Student: The target is a LytR/AlgR family response regulator transcription factor from Bacteroidota.

Target sequence: RPSPELPETPYLLVNVNKKRVKIFLADILYIESKKEYINIVTSQQAYLTKYPLGEIDQQLDKARFIRIHRSFIVAKEKIRAFNSAEVEIGGEQIPIGRSYKELVLSMLGEPLG

Starting minibinder: MIEAKIERVGDTYILYLIIEGEEFIATLDKKGDLIITPAKNRKMSVFLSEDGSYNAIFELSGPEAEKLADKVLKIIEENKDELLELVKKLMQ

Structure prediction before any mutation:
């Protein structure tokens, strides 16, 4: 049965070690800045590429991803828990930057207590 | 050959490029690094470092976007030395 074109699942096409790698947005847990590199962390593995965090922050859908720190962008749907200082994703505690707290809490909601 | 119109904005440059018939918009920062985006698709960016290495992050959905991505990467690879020369002249 020939299918009509289904909604495409969005992904990032990223150069890693001179290879082009497909990274589905739904698999991304968070993106971390490491100097001139970003580390794109998924549930399966991490991908390191030379790229500014601010540039990918501008590209990514704000409905899915939120920058919570000068060094971290996190996937909102992957947050298991949060408080005013950090979010928990995949067993990791990721800090909320001081200048990011007001925006982040407004987007995630106030924690109890 | 790269056709370029260059606009200085503060400490940076905005470059309007035509390369192999494709239009690009690029931003050159104070460090000499270039972010290049095809005018047709703002979800595609190529980060070209002054050392000649480049990395691309393209948010894609579907085969038509993939065809444009392949074309963009080929154009950048084939013209990166000329792009780096342009950057060098602007940074002097």
């Amino acid at each position: 049965r020939p299918s009509p074109e289904l909604p495409e699942t969005p992904y990032l096409l990223v150069n890693v070690n001179k290879k082009r790698v497909k990274i589905f947005l739904a698999d991304i847990l968070y993106i971390e800045s490491k100097k001139e590199y970003i580390n794109i962390v998924t549930s399966q593995q991490a991908y390191l590429t030379k790229y500014p965090l601010g540039e990918i922050d501008q590209q990514l859908d704000k409905a899915r991803f939120i920058r919570i720190h000068r060094s971290f962008i996190v996937a909102k749907e992957k947050i298991r828990a949060f408080n005013s200082a950090e979010v928990e994703i995949g067993g990791e505690q990721i800090p909320i930057g001081r200048s990011y707290k007001e925006l982040v809490l407004s987007m995630l909601g106030e924690p109890l207590g | 050959m790269i056709e370029a119109k260059i606009e200085r904005v503060g400490d940076t440059y905005i470059l309007y490029l035509i390369i192999e018939g494709e239009e690009f918009i690029a931003t050159l920062d104070k460090k000499g690094d270039l972010i290049i985006t095809p005018a047709k698709n703002r979800k595609m960016s190529v980060f070209l470092s002054e050392d000649g290495s480049y990395n691309a992050i393209f948010e894609l959905s579907g085969p038509e976007a993939e065809k444009l991505a392949d074309k963009v990467l080929k154009i950048i690879e084939e013209n990166k030395d000329e792009l780096l020369e342009l950057v060098k002249k602007l940074m002097q």

Tutor: All structures here are computer models, and the effects on binding are predicted from them rather than measured.

Student: What happens with Ile35→Ala/Leu60→Lys in the binder?

Tutor: Predicted binding is greatly reduced. Both original residues sit on strands: Ile35 rests against target Pro52 and Glu55, while Leu60 lies against target Tyr11 and Leu13 and makes a backbone hydrogen bond with that tyrosine. The variant has no reliable placement. Shrinking one hydrophobic side chain and charging another probably removes too much packing.

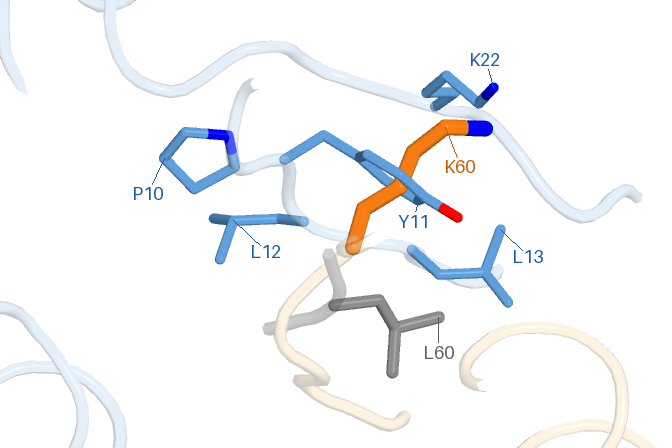
Leu60→Lys overlaid on the earlier pose near target Tyr11 and Leu13, with the old side chain gray, the new one orange and target residues blue. Here and below, any dashes link polar atoms that lie close in one sampled model; the description keeps to bonds found in a majority of the models.

Student: And Ile35→Lys/Phe47→Leu?

Tutor: Predicted binding is essentially unchanged, so the starting design remains the running best. Lys35 gives up target Pro52 but forms a salt bridge with target Glu55. On another strand, Phe47 covered target Lys50, Tyr51 and Pro52, whereas the smaller leucine reaches only the tyrosine. The new charge pair may offset the lost packing.

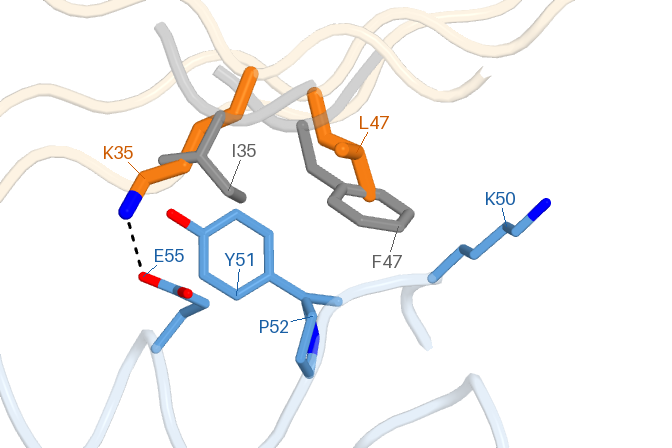
Ile35→Lys/Phe47→Leu beside target Lys50, Tyr51, Pro52 and Glu55.

Student: How about Lys31→Gln/Phe58→Tyr?

Tutor: It comes out far behind in the prediction. Lys31, in a loop, only grazes target Glu36, while strand residue Phe58 pairs its backbone with target Leu13. The variant's pose is uncertain, so the contacts cannot tell us which mutation is responsible.

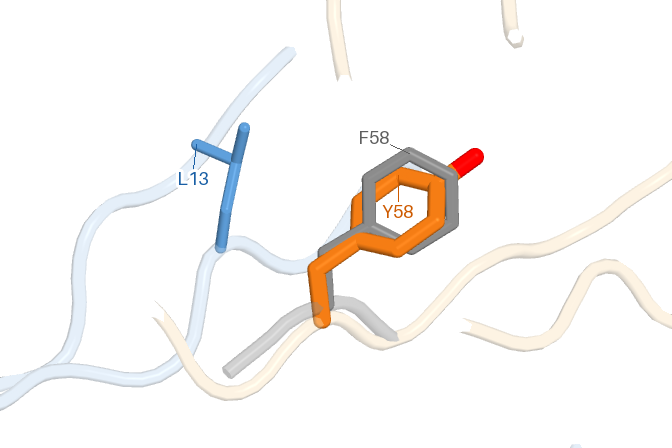
Phe58→Tyr next to target Leu13.

Student: What does Leu60→Lys do alone?

Tutor: Predicted affinity decreases, and no convincing pose emerges. Lysine could still make the backbone bond, so the likely problem is its charged side chain, replacing a leucine that nestles against target Tyr11 and Leu13.

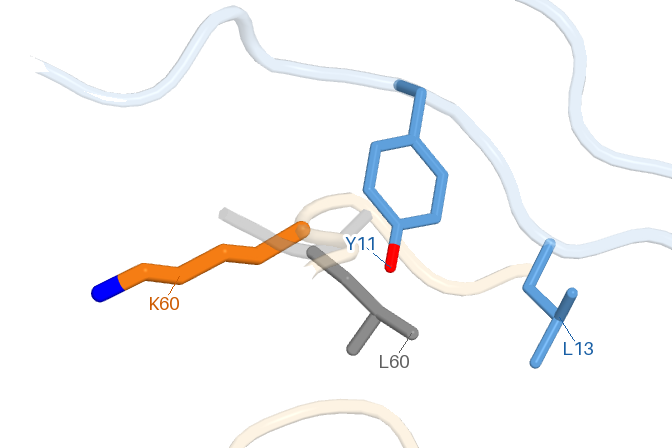
Leu60→Lys overlaid on the earlier pose beside target Tyr11 and Leu13.

Student: What about Glu66→Trp?

Tutor: Predicted affinity decreases sharply. From the binder's first helix, Glu66 leans on target Tyr11 and hydrogen-bonds to it. With tryptophan, the binder finds no dependable position; perhaps the rigid double ring fits poorly where a flexible chain sat.

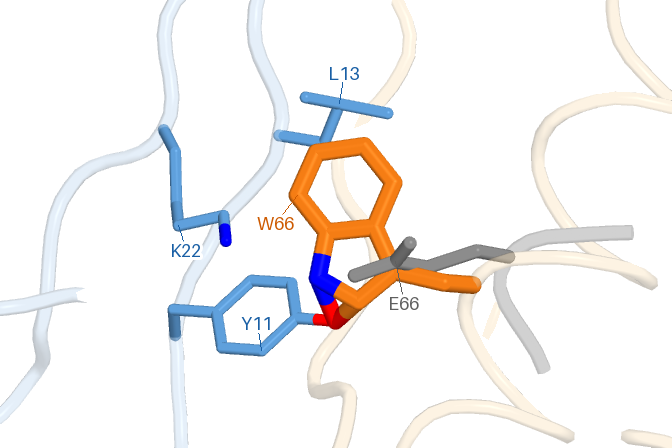
Glu66→Trp near target Tyr11, Leu13 and Lys22.

Student: And Ser49→Gln/Phe58→Tyr?

Tutor: Predicted binding is much reduced. Strand residue Ser49 hydrogen-bonded to target Lys50, but the new contacts are too uncertain to read. Tyr58 has now appeared in two poor variants, suggesting that its hydroxyl is unwelcome near target Leu13, though neither trial isolates it.

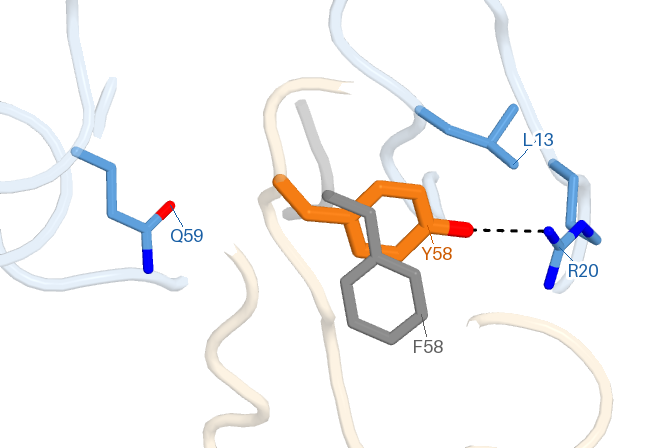
Phe58→Tyr with target Leu13, Arg20 and Gln59.

Student: How does Ser45→Asp fare?

Tutor: It falls far behind in the prediction, without a trustworthy pose. This strand serine only brushes target Tyr51 and Gln59, so lost contacts explain little. Possibly a charge is hard to accommodate here, particularly a negative one near target Glu55.

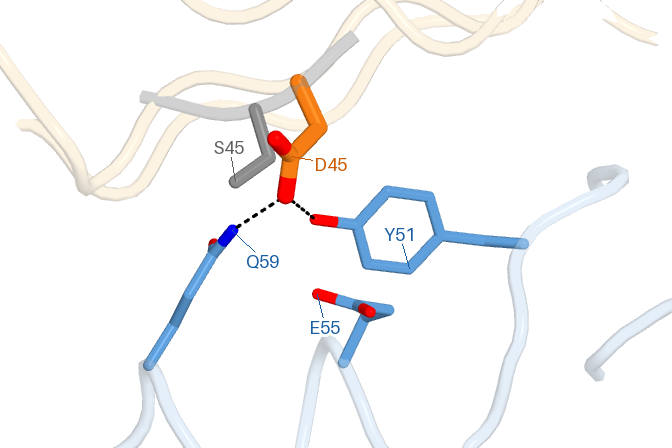
Ser45→Asp near target Tyr51, Glu55 and Gln59.

Student: What about Ser45→Arg/Glu66→Asn?

Tutor: Predicted binding is reduced, and the placement is again doubtful. Arginine brings bulk and charge to the serine's spot, while the shorter asparagine may not reach target Tyr11 as glutamate did. Either could be responsible.

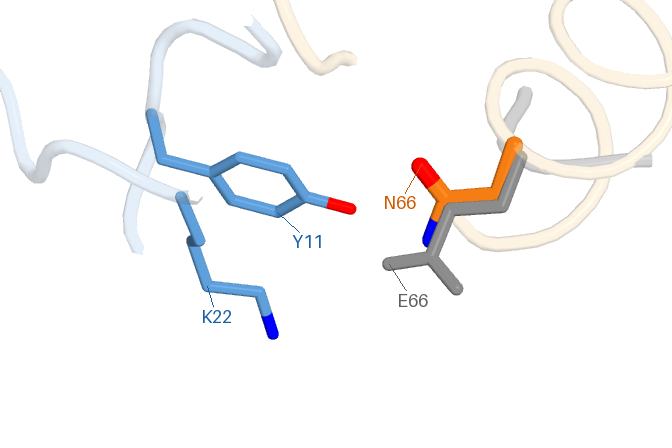
Glu66→Asn overlaid on the earlier pose near target Tyr11 and Lys22.

Student: And Gly62→Arg/Glu66→Trp?

Tutor: Predicted affinity decreases steeply. Gly62 lies in a loop just within reach of target Glu8, but there is no credible pose to show arginine pairing with it. Trp66 was already costly alone, and Arg62 does not rescue it.

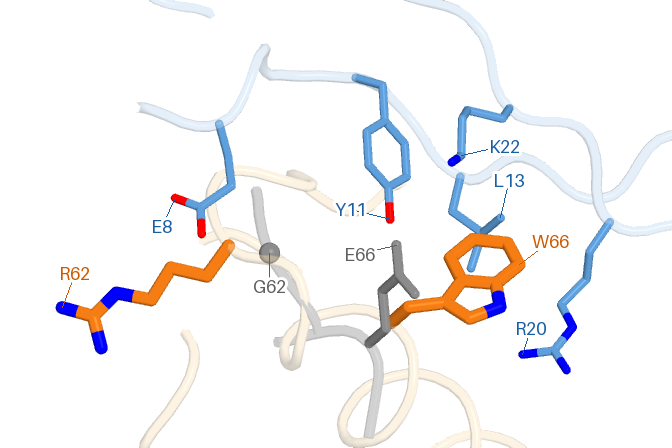
Gly62→Arg/Glu66→Trp overlaid on the earlier pose near target Glu8, Tyr11 and Leu13.

Student: What happens with Glu59→Val/Ser61→Val?

Tutor: This comes out ahead in the prediction and becomes the running best. Strand residue Glu59 lay against target Leu12 and Leu25; valine keeps Leu12 and exchanges Leu25 for target Gln59. In the following loop, Val61 settles against target Pro10, which serine scarcely reached. Binder Ser45 also gains a hydrogen bond to target Glu55. Nonpolar side chains plausibly suit this leucine and proline surface better, though the two mutations cannot be credited separately.

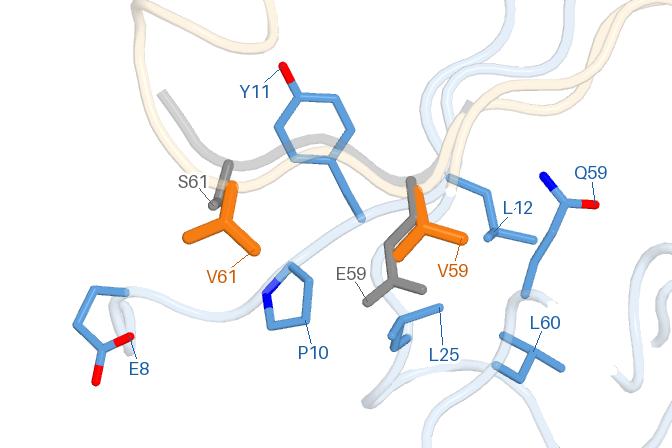
Glu59→Val/Ser61→Val beside target Pro10, Leu12, Leu25 and Gln59.

Student: Building on that, what about Glu22→Met?

Tutor: Predicted affinity increases, so Met22 is carried forward. Neither residue at this strand position makes lasting contact with the target, which leaves the gain unexplained by the interface.

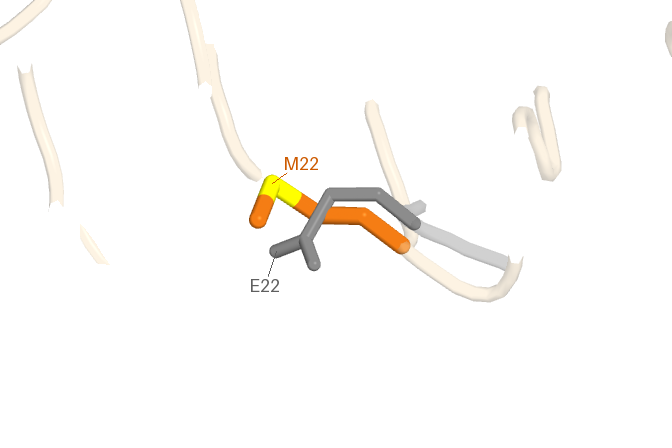
Glu22→Met, with no target residue close enough to draw.

Student: And Ile35→Met?

Tutor: Predicted binding is about unchanged, and the mutation is not kept. In the running best, Ile35 touches only target Glu55. The longer methionine reaches target Pro52 too, but that brings no evident benefit.

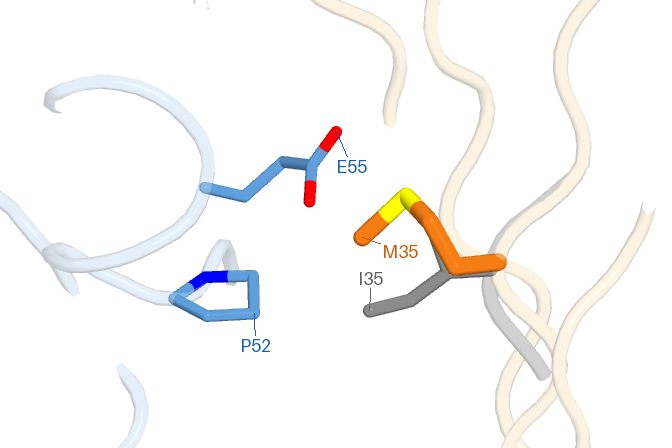
Ile35→Met beside target Pro52 and Glu55.

Student: What about Ile35→Met/Pro38→Leu?

Tutor: Predicted binding is improved, and both enter the running best. Met35 now spreads across target Tyr51, Pro52 and Glu55. Position 38 has no persistent target contact before or after. Since Met35 alone was neutral, Leu38 seems to matter, alone or in combination. Proline lacks a backbone NH, so replacing it may regularize the strand both residues share.

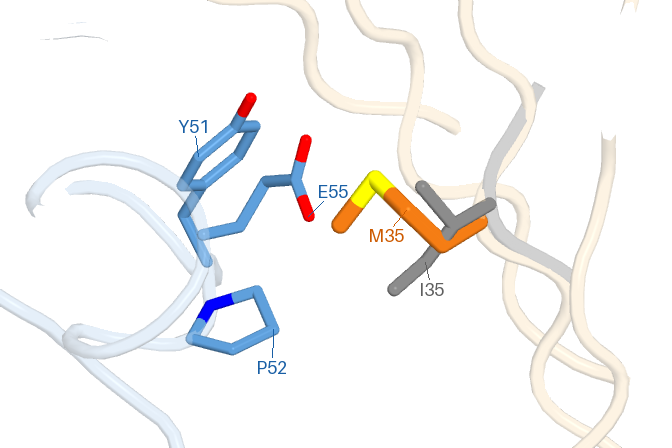
Ile35→Met against target Tyr51, Pro52 and Glu55.

Student: How does Phe47→Leu/Glu66→Arg do?

Tutor: It comes out ahead in the prediction, making it the new running best. Leu47 retains only target Lys50 among phenylalanine's partners. Glu66 had by now nearly lost touch with target Tyr11, and arginine instead lies against target Leu13, despite a nearby like charge on target Arg20. Binder Asp33 gains a salt bridge to target Lys50, though close to target Glu36, while binder Asn55 loses its bond to that lysine's backbone. The new packing and salt bridge may outweigh the costs, but neither mutation is isolated.

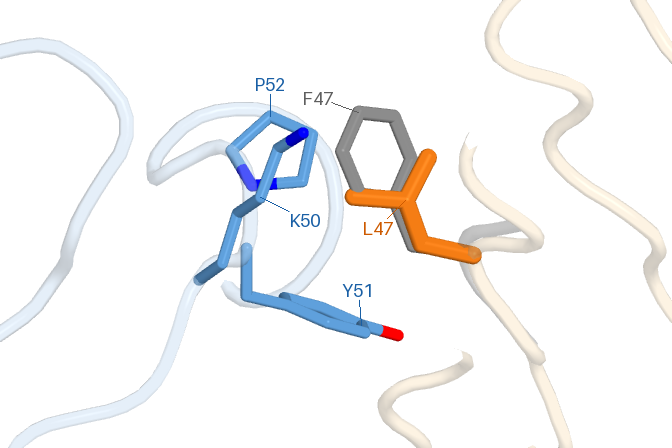
Phe47→Leu beside target Lys50, Tyr51 and Pro52.

Student: And Phe58→Asp/Leu60→Ile?

Tutor: Predicted affinity decreases. Both positions keep their backbone bonds, and Ile60 preserves leucine's packing, but Asp58 loses the side-chain contact that phenylalanine makes with target Leu13 in the running best. Among other shifts, binder Leu73 leaves target Arg20, and binder Glu77 loses its salt bridge to target Lys18. A charge beside leucine is the likelier cause, although that is an inference.

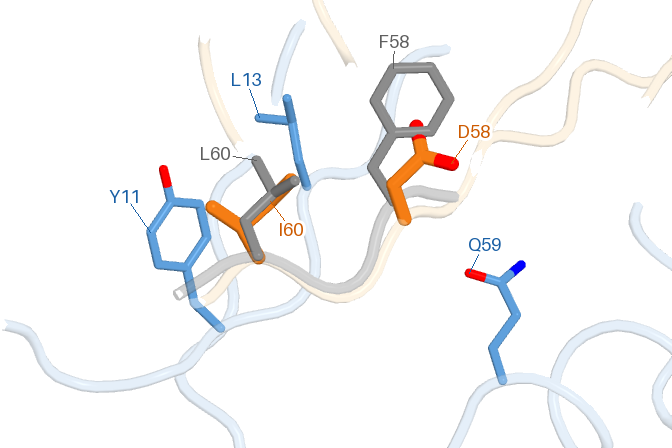
Phe58→Asp/Leu60→Ile with target Tyr11, Leu13 and Gln59.

Student: What about Ala56→Lys/Ala69→Gly?

Tutor: Predicted binding is heavily reduced, with no settled pose. Ala56 pairs its backbone with target Asn15, and helix residue Ala69 just skims target Leu13. Lysine might crowd the paired strands, while glycine tends to loosen a helix.

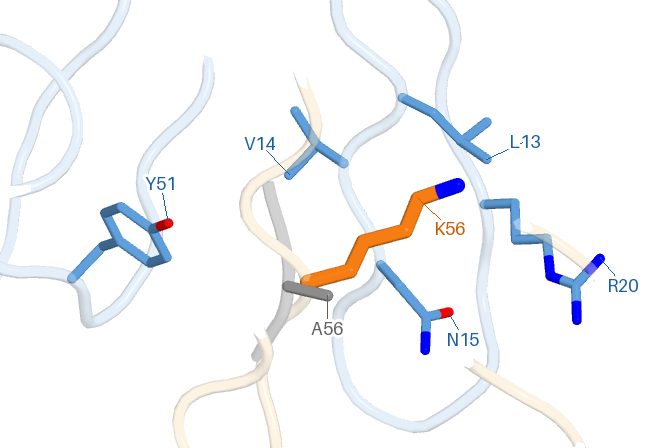
Ala56→Lys overlaid on the earlier pose near target Leu13, Val14, Asn15 and Arg20.

Student: And Leu60→Glu/Leu73→Arg?

Tutor: The pair lands far behind in the prediction. Glu60 keeps leucine's contacts and even adds a hydrogen bond to target Tyr11. On the helix, however, Leu73 lay against target Asn15 and Arg20, and arginine trades that packing for a like charge near Arg20. Binder Ser45 also lets go of target Glu55. Repulsion and the cost of shielding glutamate from water could both contribute.

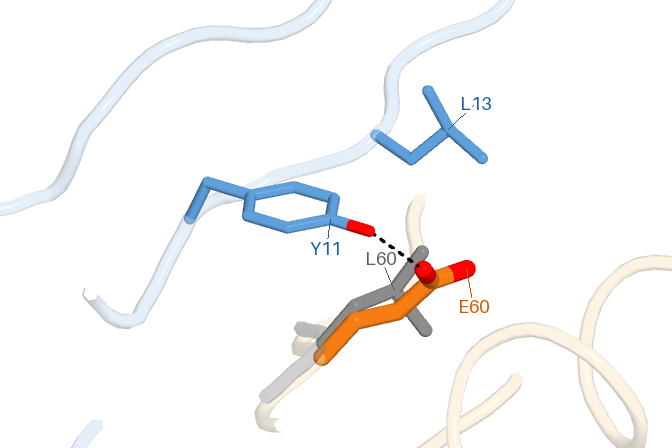
Leu60→Glu beside target Tyr11 and Leu13.

Student: What does Met35→Lys/Val59→Asp do?

Tutor: Predicted affinity decreases greatly, and the binder adopts a different pose. Met35 covered target Tyr51, Pro52 and Glu55, and Val59 touched target Leu12 and Gln59; their replacements merely graze target Asn17 and Gln44, respectively. Lys35 was tolerated in an earlier pair, so suspicion falls on aspartate, a poor strand former and a poor neighbor for leucine.

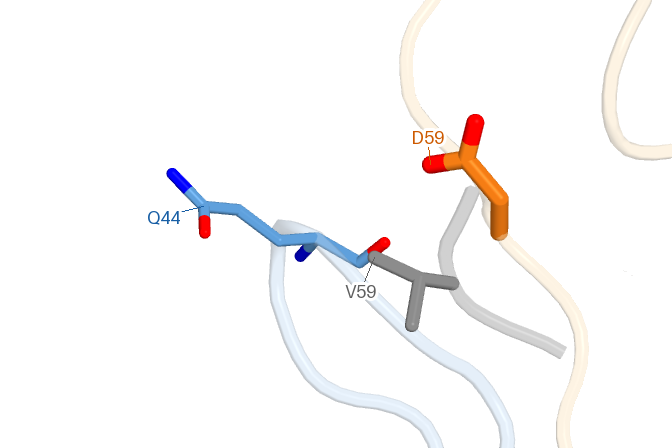
Val59→Asp near target Gln44, with the old binder overlaid on the new pose.

Student: And Phe58→Trp/Leu60→Lys?

Tutor: Predicted binding is strongly reduced. The backbone bonds survive, but both side chains lose their packing on target Leu13, and Lys60 no longer rests on target Tyr11. Binder Lys43 also loses its hold on target Gln59, and a few new contacts elsewhere do not compensate. Strand pairing alone appears insufficient.

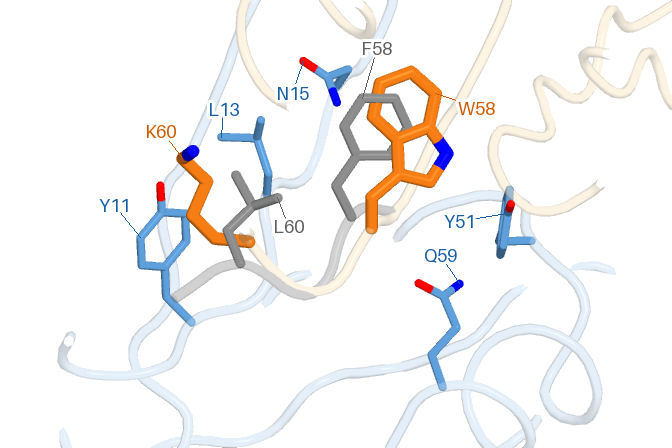
Phe58→Trp/Leu60→Lys with target Tyr11, Leu13 and Asn15.

Student: Which design is best overall?

Tutor: The one carrying Glu22→Met/Ile35→Met/Pro38→Leu/Phe47→Leu/Glu59→Val/Ser61→Val/Glu66→Arg. It comes out far ahead of the start in the prediction, with a confidently modelled interface.

Final sequence: MIEAKIERVGDTYILYLIIEGMEFIATLDKKGDLMITLAKNRKMSVLLSEDGSYNAIFVLVGPEARKLADKVLKIIEENKDELLELVKKLMQ

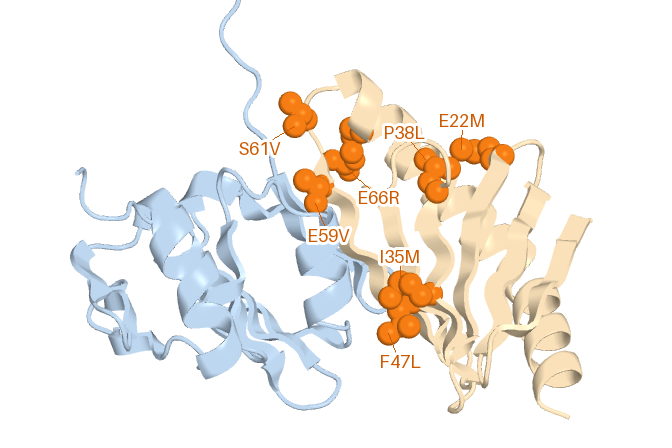
The final complex, with the target pale blue, the binder pale orange and the side chains that differ from the start as orange spheres.

Student: So what does this target want from a binder?

Tutor: The predictions favor a strand whose backbone pairs with target Tyr11, Leu13 and Asn15, here through binder Leu60, Phe58 and Ala56. They favor hydrophobic side chains along it: Phe58 and Leu60 over target Leu13, Ile57 against target Leu12, Val14, Tyr51 and Ile56, Val59 by target Leu12, and Val61 by target Pro10. Binder Met35 covers a second patch around target Pro52, and Leu73 rests on target Asn15 and Arg20.

Around these, the favored design offers complementary polar partners: binder Asp33 and Ser49 for target Lys50, Asp70 for target Arg20, Glu77 for target Lys18, Lys43 for target Gln59, and a small, neutral Ser45 for target Glu55.

The clearest things to avoid, each predicted to be costly alone, are lysine at binder position 60, aspartate at 45 and tryptophan at 66. Paired mutations also argue, less directly, against charges at 56, 58, 59 and 73, and against replacing Phe58 with a larger aromatic residue.